Q: A histidine stands in a loop beside the helices that make up this site on the archaeal small ribosomal subunit protein eS17. A 91-residue minibinder is modelled against it.

The target sequence is: MGNIRSQKIKRTSKELVAKYHQHLSTDFDKNKILVNKLTNVGSKRMRNRIAGYVTRIMVQIKDGKVQVIEKLAVGGATQFK

The starting binder is: PSAVDEFLRLARAAYELILSIEANPDEESAQLLREAFSGAIGIVQEYSDKLAHDDSPKAERVKALQRQMLKAAEDGDNARFLELMKELLQQ

Predicted starting complex, target first:
């Protein structure tokens, strides 16, 4: 397990949350369906890890621990605190 | 958990996802709905293969609905597909 794979998972997950947070949830199975269809990069195992990280971020957003900057601005950067 | 139980869990997640996209429309909703249906169809296809040799009464009922769902998908009939998903989950 290289650090590069872990960084790609985190970056992809943050991008998905920034773009699709209105349709993502705290339910891993629901998120997995969208993540697997919206990203064709990597193996199925990698996409499932992305879905897991997305789910964790969504729980943190629900709990008020993380805020998502609206993606409506073209080229806006994803920010999490 | 059995393959039947795993299928039903994932089918419920796919059904609820489709309903949530329909309930909260935005500019991405049409694409996301197509992707959600595509994902649901993929789950049905995968578990149709996995359940092929399961002859239990519960699996036979599920496989009968899976065949109808795949027919609806082949026909492009998303409304029928979704109705069958609802029927499946009321088992």
């Amino acid at each position: 397990m290289g650090n590069i794979r872990s960084q790609k998972i985190k970056r992809t997950s943050k991008e998905l949350v920034a773009k699709y947070h209105q349709h993502l949830s705290t339910d891993f199975d629901k998120n997995k369906i969208l993540v697997n269809k919206l990203t064709n990069v990597g193996s199925k195992r990698m996409r499932n890890r992305i879905a897991g990280y997305v789910t964790r971020i969504m729980v943190q957003i629900k709990d008020g621990k993380v805020q998502v900057i609206e993606k409506l601005a073209v080229g806006g950067a994803t920010q999490f605190k | 958990p059995s393959a039947v139980d795993e299928f039903l869990r994932l089918a419920r997640a796919a059904y609820e996802l489709i309903l949530s996209i329909e309930a909260n429309p935005d500019e991405e909703s049409a694409q996301l709905l197509r992707e959600a249906f595509s994902g649901a169809i993929g789950i049905v296809q995968e578990y149709s293969d996995k359940l092929a040799h399961d002859d239990s009464p519960k699996a036979e009922r599920v496989k009968a609905l899976q065949r109808q769902m795949l027919k609806a998908a082949e026909d492009g009939d998303n409304a029928r597909f979704l109705e069958l998903m609802k029927e499946l989950l009321q088992q």

What are the comparisons based on?

A: Structures and outcomes alike are computed rather than measured, with each effect on binding inferred from a predicted complex and a rating of its interface. Every step mutates the best design so far and is compared with it.

Q: What does A13W, in the binder's first helix, do?

A: It is predicted to be severely damaging. Ala13 lies against the target's Asp29 and Lys30, and with tryptophan there the binder has no reliable placement. A spot that suits a methyl group probably lacks room for an indole ring.

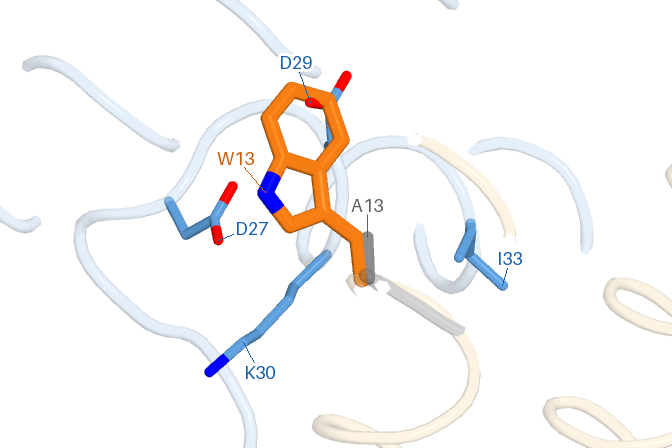
A13W laid onto the earlier pose near target Asp29 and Lys30, with the old side chain gray, the new one orange and target residues blue. In every panel, a dashed line is a polar contact in that particular model; the text goes by what most predictions agree on, which may be fewer bonds.

Q: And E16W, one turn further along?

A: This mutation is predicted to be strongly deleterious. Glu16 forms a salt bridge with target Lys30, although it also sits near the like-charged target Asp27. Tryptophan removes both the attraction and the repulsion, and no dependable complex emerges. The lost bridge or the added bulk could be responsible.

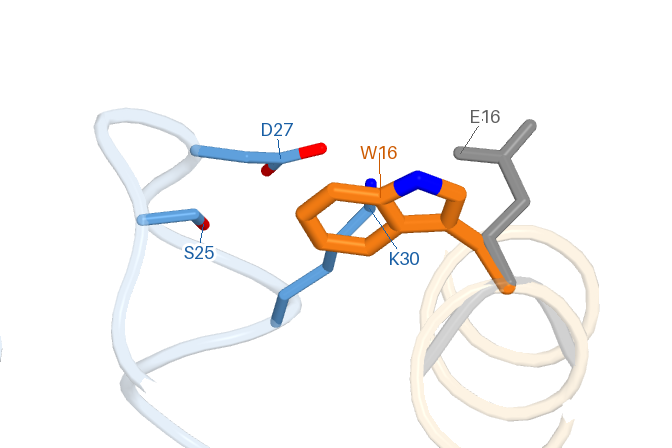
E16W overlaid on the earlier pose, with target Ser25, Asp27 and Lys30.

Q: How does L32N fare in the second helix?

A: It is predicted to be very damaging. Leu32 nestles among the target's Tyr20, His23 and Leu38, whereas the variant's position is uncertain. A shorter, polar amide is likely a poor partner for two rings and an aliphatic side chain.

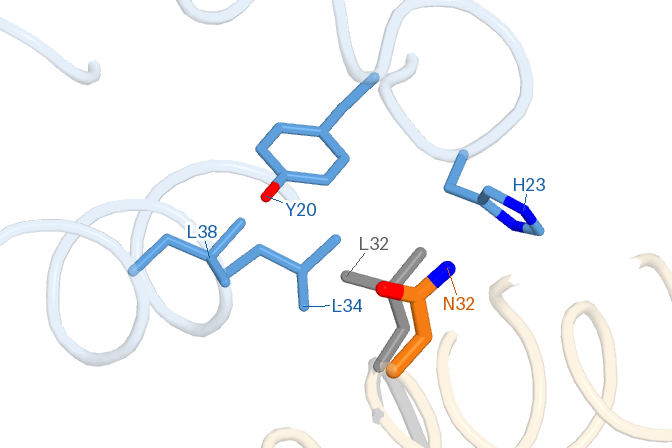
L32N placed on the earlier pose, beside target Tyr20, His23, Leu34 and Leu38.

Q: What about D26S, in the loop between those helices?

A: D26S is predicted to be highly advantageous and gives the new best design so far. Like the aspartate, Ser26 hydrogen-bonds to target His23 and rests against it. Elsewhere, binder Ser38 gains packing with target Lys37. A small neutral hydroxyl may suit this spot better than a carboxylate, but the local contacts do not explain so large a gain.

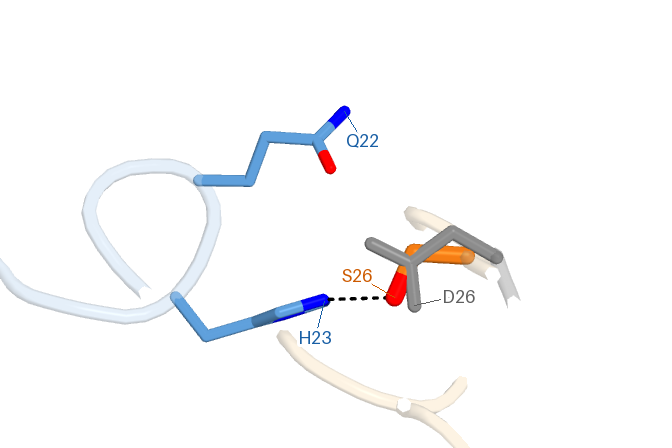
D26S next to target Gln22 and His23.

Q: With Ser26 carried forward, what comes of L17F in the first helix?

A: A strongly deleterious effect is predicted. Leu17 makes hydrophobic contact with target Ile33 and Leu34, and the phenylalanine variant cannot be placed with confidence. Since phenylalanine is also hydrophobic, its size or flat shape is the likely problem.

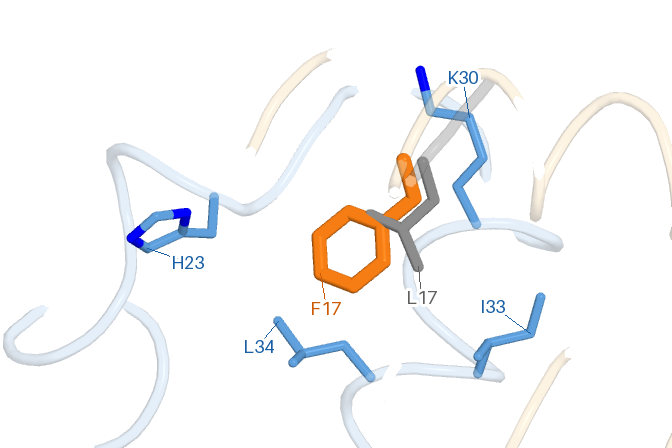
L17F with target His23, Lys30, Ile33 and Leu34.

Q: And the same exchange in the second helix, L32F?

A: It too is predicted to be severely damaging. Phe32 keeps the leucine's contacts with target Tyr20, His23 and Leu38, but binder Glu28 no longer lies against Tyr20. The larger ring may disturb the packing around it.

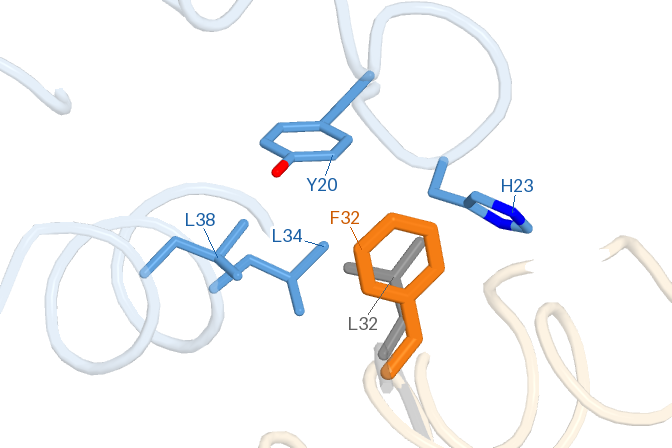
L32F among target Tyr20, His23, Leu34 and Leu38.

Q: What happens with A13Q?

A: Glutamine is predicted to be highly deleterious. The alanine's fit against target Asp29 and Lys30 gives way to an unreliable model of the complex. Together with the tryptophan result, this suggests that even a flexible side chain is too much here.

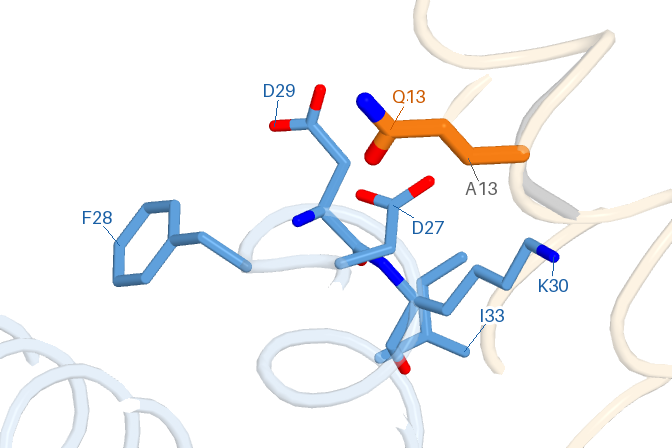
A13Q superimposed on the earlier pose, near target Asp29, Lys30 and Ile33.

Q: How about L32M?

A: It is predicted to be very damaging. Methionine is nonpolar and close to leucine in size, yet no trustworthy arrangement replaces the packing on target Tyr20, His23 and Leu38. Given the asparagine and phenylalanine results, leucine's branched shape seems to matter as well as its hydrophobicity.

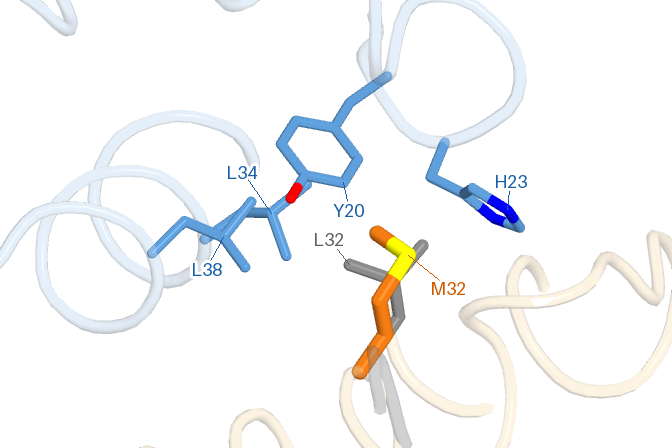
L32M beside target Tyr20, His23, Leu34 and Leu38.

Q: What is the prediction for L17Y?

A: Tyrosine is predicted to be strongly deleterious. Where leucine meets target Ile33 and Leu34, this variant has no convincing fit. It presumably shares phenylalanine's awkward shape, and it brings a hydroxyl toward a nonpolar patch.

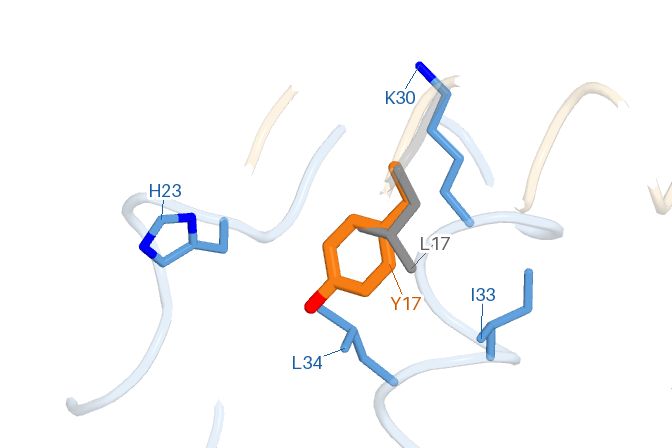
L17Y laid over the earlier pose, with target His23, Lys30, Ile33 and Leu34.

Q: Back in the loop, what does S26T do?

A: This step is predicted to be beneficial, so Thr26 enters the best design so far. Threonine retains serine's hydrogen bond and packing with target His23 and also touches target Gln22. Its extra methyl group plausibly extends the contact surface while the hydroxyl stays available for bonding.

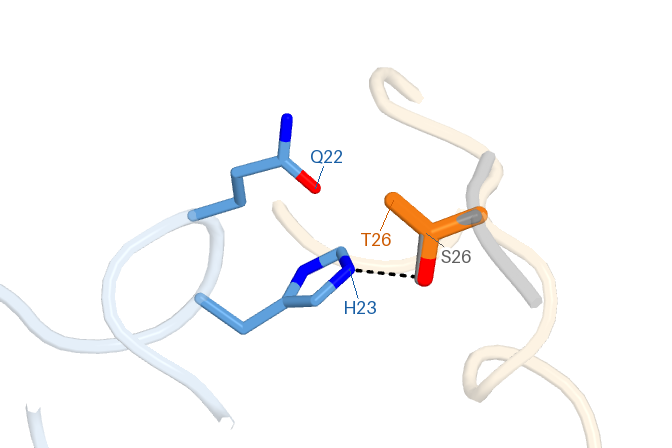
S26T alongside target Gln22 and His23.

Q: On that Thr26 design, how does E35R in the second helix turn out?

A: It is predicted to be severely damaging. Glu35 lies along target Lys37, and the arginine variant has no well-defined position. Reversing the charge beside a lysine probably turns a compatible neighbour into a repulsive one.

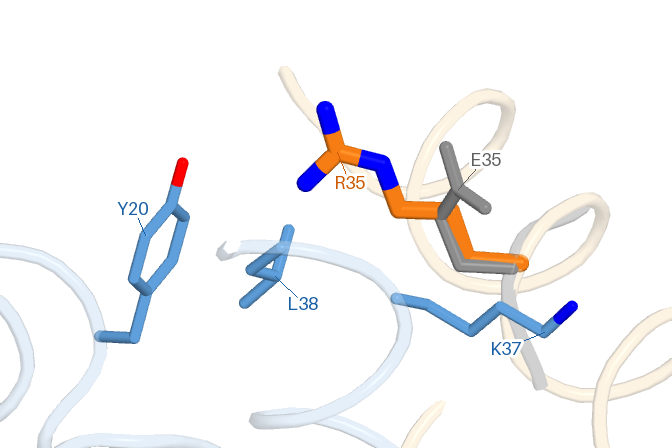
E35R set on the earlier pose, near target Tyr20, Lys37 and Leu38.

Q: And L17E?

A: Glutamate is predicted to be highly deleterious here. The modelled complex becomes unreliable once leucine no longer covers target Ile33 and Leu34. Those side chains would offer a carboxylate little to replace the water it gives up.

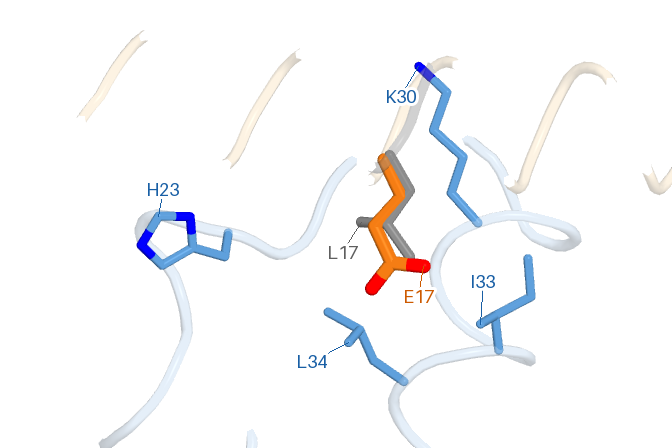
L17E overlaid on the earlier pose, facing target His23, Lys30, Ile33 and Leu34.

Q: What about I21Q, late in the first helix?

A: The prediction is that it is very damaging. Ile21 presses against target His23, and with glutamine the binder's placement is doubtful. The histidine ring may need a nonpolar surface to lean on as well as hydrogen-bond partners.

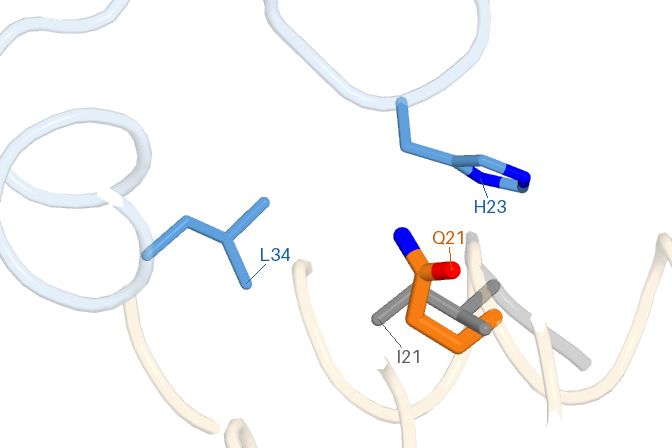
I21Q placed on the earlier pose, with target His23 and Leu34.

Q: What does G39A do in the second helix?

A: It is predicted to be strongly deleterious. Gly39 only grazes target Ile33 and Lys37. Ala39 makes fuller contact with Lys37, but binder Leu10 loses target Asp29, and binder Ile43 loses target Ile33. The methyl may act as a wedge, gaining a local contact at the expense of the wider fit.

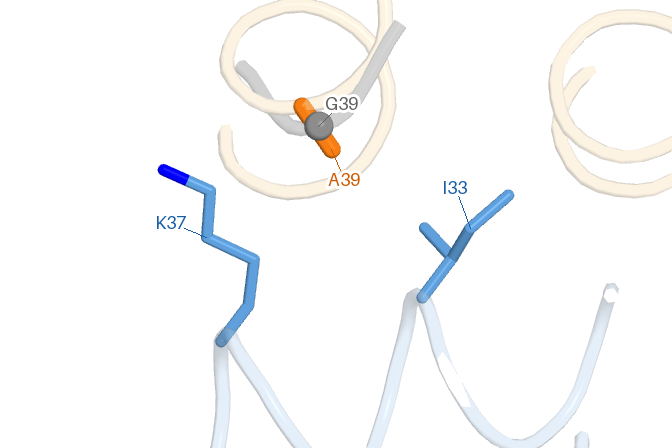
G39A opposite target Ile33 and Lys37.

Q: How does L17R compare?

A: Arginine is predicted to be severely damaging. No credible complex takes the place of leucine's packing with target Ile33 and Leu34. Both charges and both aromatic rings fare badly, which points to a need for a medium-sized aliphatic side chain.

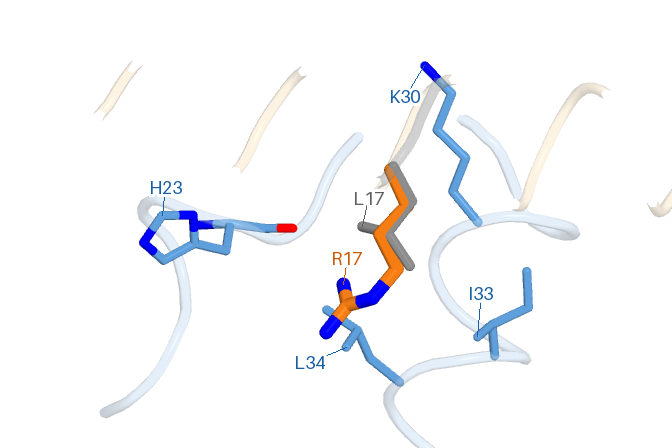
L17R superimposed on the earlier pose, by target His23, Lys30, Ile33 and Leu34.

Q: And I21N?

A: That mutation is predicted to be highly deleterious. Without isoleucine against target His23, the binder's position is again unresolved. Amides of either length seem unable to stand in for its branched hydrocarbon surface.

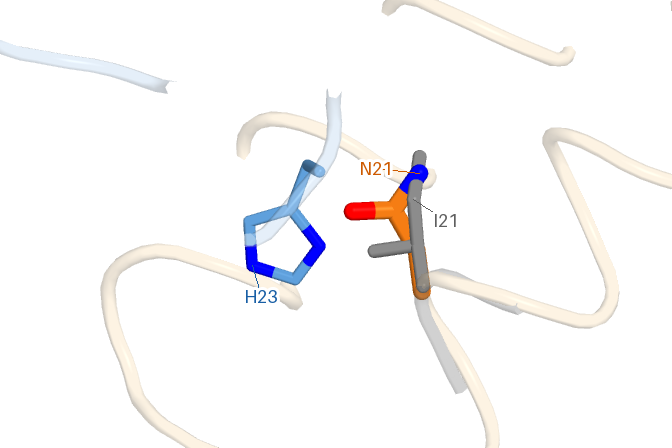
I21N laid onto the earlier pose, next to target His23.

Q: What follows from S38P, in the second helix?

A: Proline is predicted to be very damaging. Ser38 both hydrogen-bonds to target Lys37 and lies against it, while the variant yields no dependable arrangement. Proline lacks the hydroxyl and the backbone amide hydrogen, so it may cost that bond and distort the helix too.

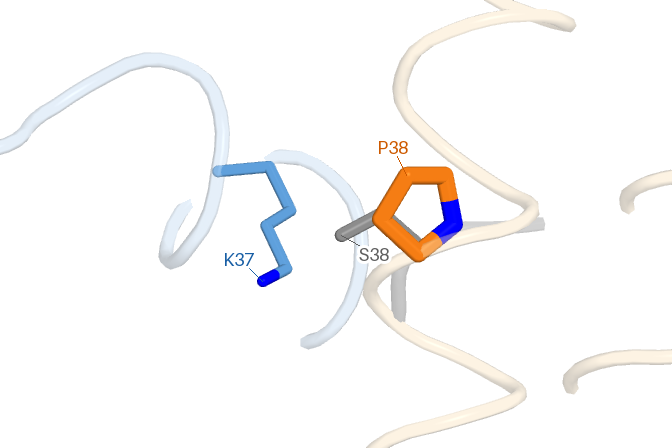
S38P set on the earlier pose, beside target Lys37.

Q: What about N24D in the binder's loop?

A: It is predicted to be deleterious, though less so than the other losses. Asn24 has a backbone hydrogen bond with target His23, whereas Asp24 only brushes target Gln22 and His23. The two side chains are similar in shape, so the new charge may shift the loop out of bonding position.

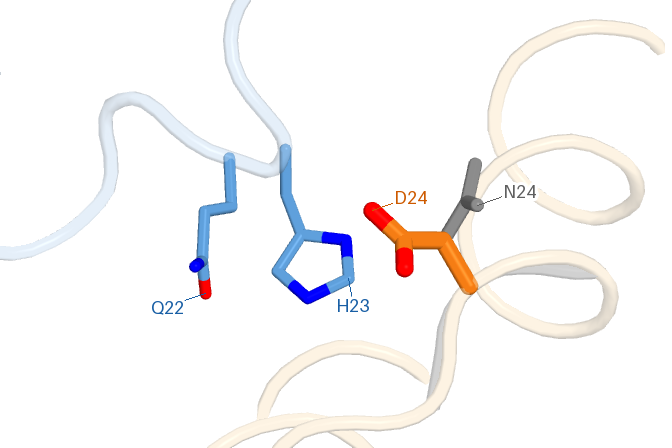
N24D near target Gln22 and His23.

Q: And A13Q again, now with Thr26 in place?

A: Once more it is predicted to be strongly damaging. Ala13 still sits against target Asp29 and Lys30, and glutamine still leaves the complex uncertain. The loop change apparently makes no extra room here.

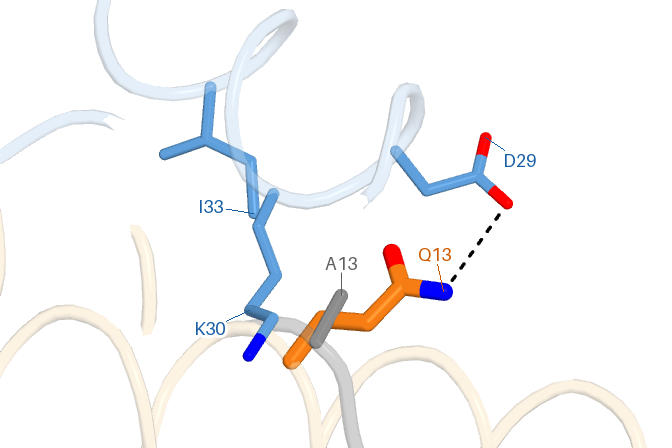
A13Q with target Asp29, Lys30 and Ile33.

Q: Which design comes out best overall?

A: The one that differs from the start only by D26T, reached through serine. That change is predicted to be highly advantageous, and the interface is modelled with confidence.

Its sequence is: PSAVDEFLRLARAAYELILSIEANPTEESAQLLREAFSGAIGIVQEYSDKLAHDDSPKAERVKALQRQMLKAAEDGDNARFLELMKELLQQ

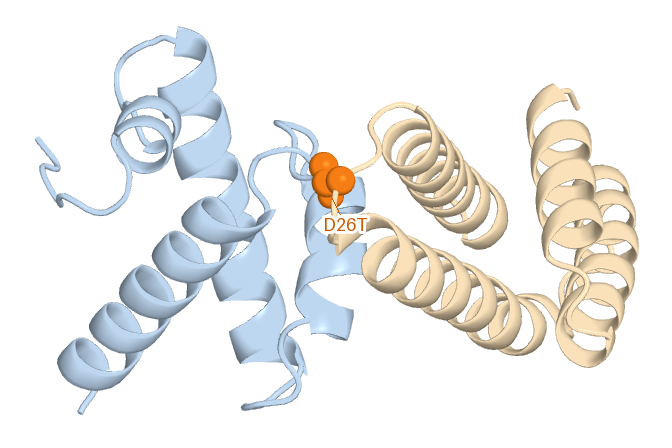
The whole final complex, with the target pale blue, the binder pale orange and the D26T side chain as orange spheres.

Q: So what does this target want from a binder?

A: The predictions favor surrounding target His23 with uncharged partners. On the binder, these are a small hydroxyl residue at 26, preferably threonine, which also reaches target Gln22, along with Asn24 for the backbone hydrogen bond and nonpolar Ile21. They also favor leucine at 17, against target Ile33 and Leu34, and at 32, against target Tyr20, His23 and Leu38. Binder Ala13 and Gly39 are best kept small.

Among the polar contacts, they favor keeping binder Glu16 paired with target Lys30, and binder Glu35 and Ser38 beside target Lys37. Binder Arg9 forms a modelled salt bridge with target Asp29, though no step tests it.

On the binder, the predictions argue against bulk at 13 or 39, tryptophan at 16, rings or charges at 17, amides at 21, aspartate at 24 or 26, arginine at 35 and proline at 38. At 32, even the hydrophobic substitutes methionine and phenylalanine are disfavored.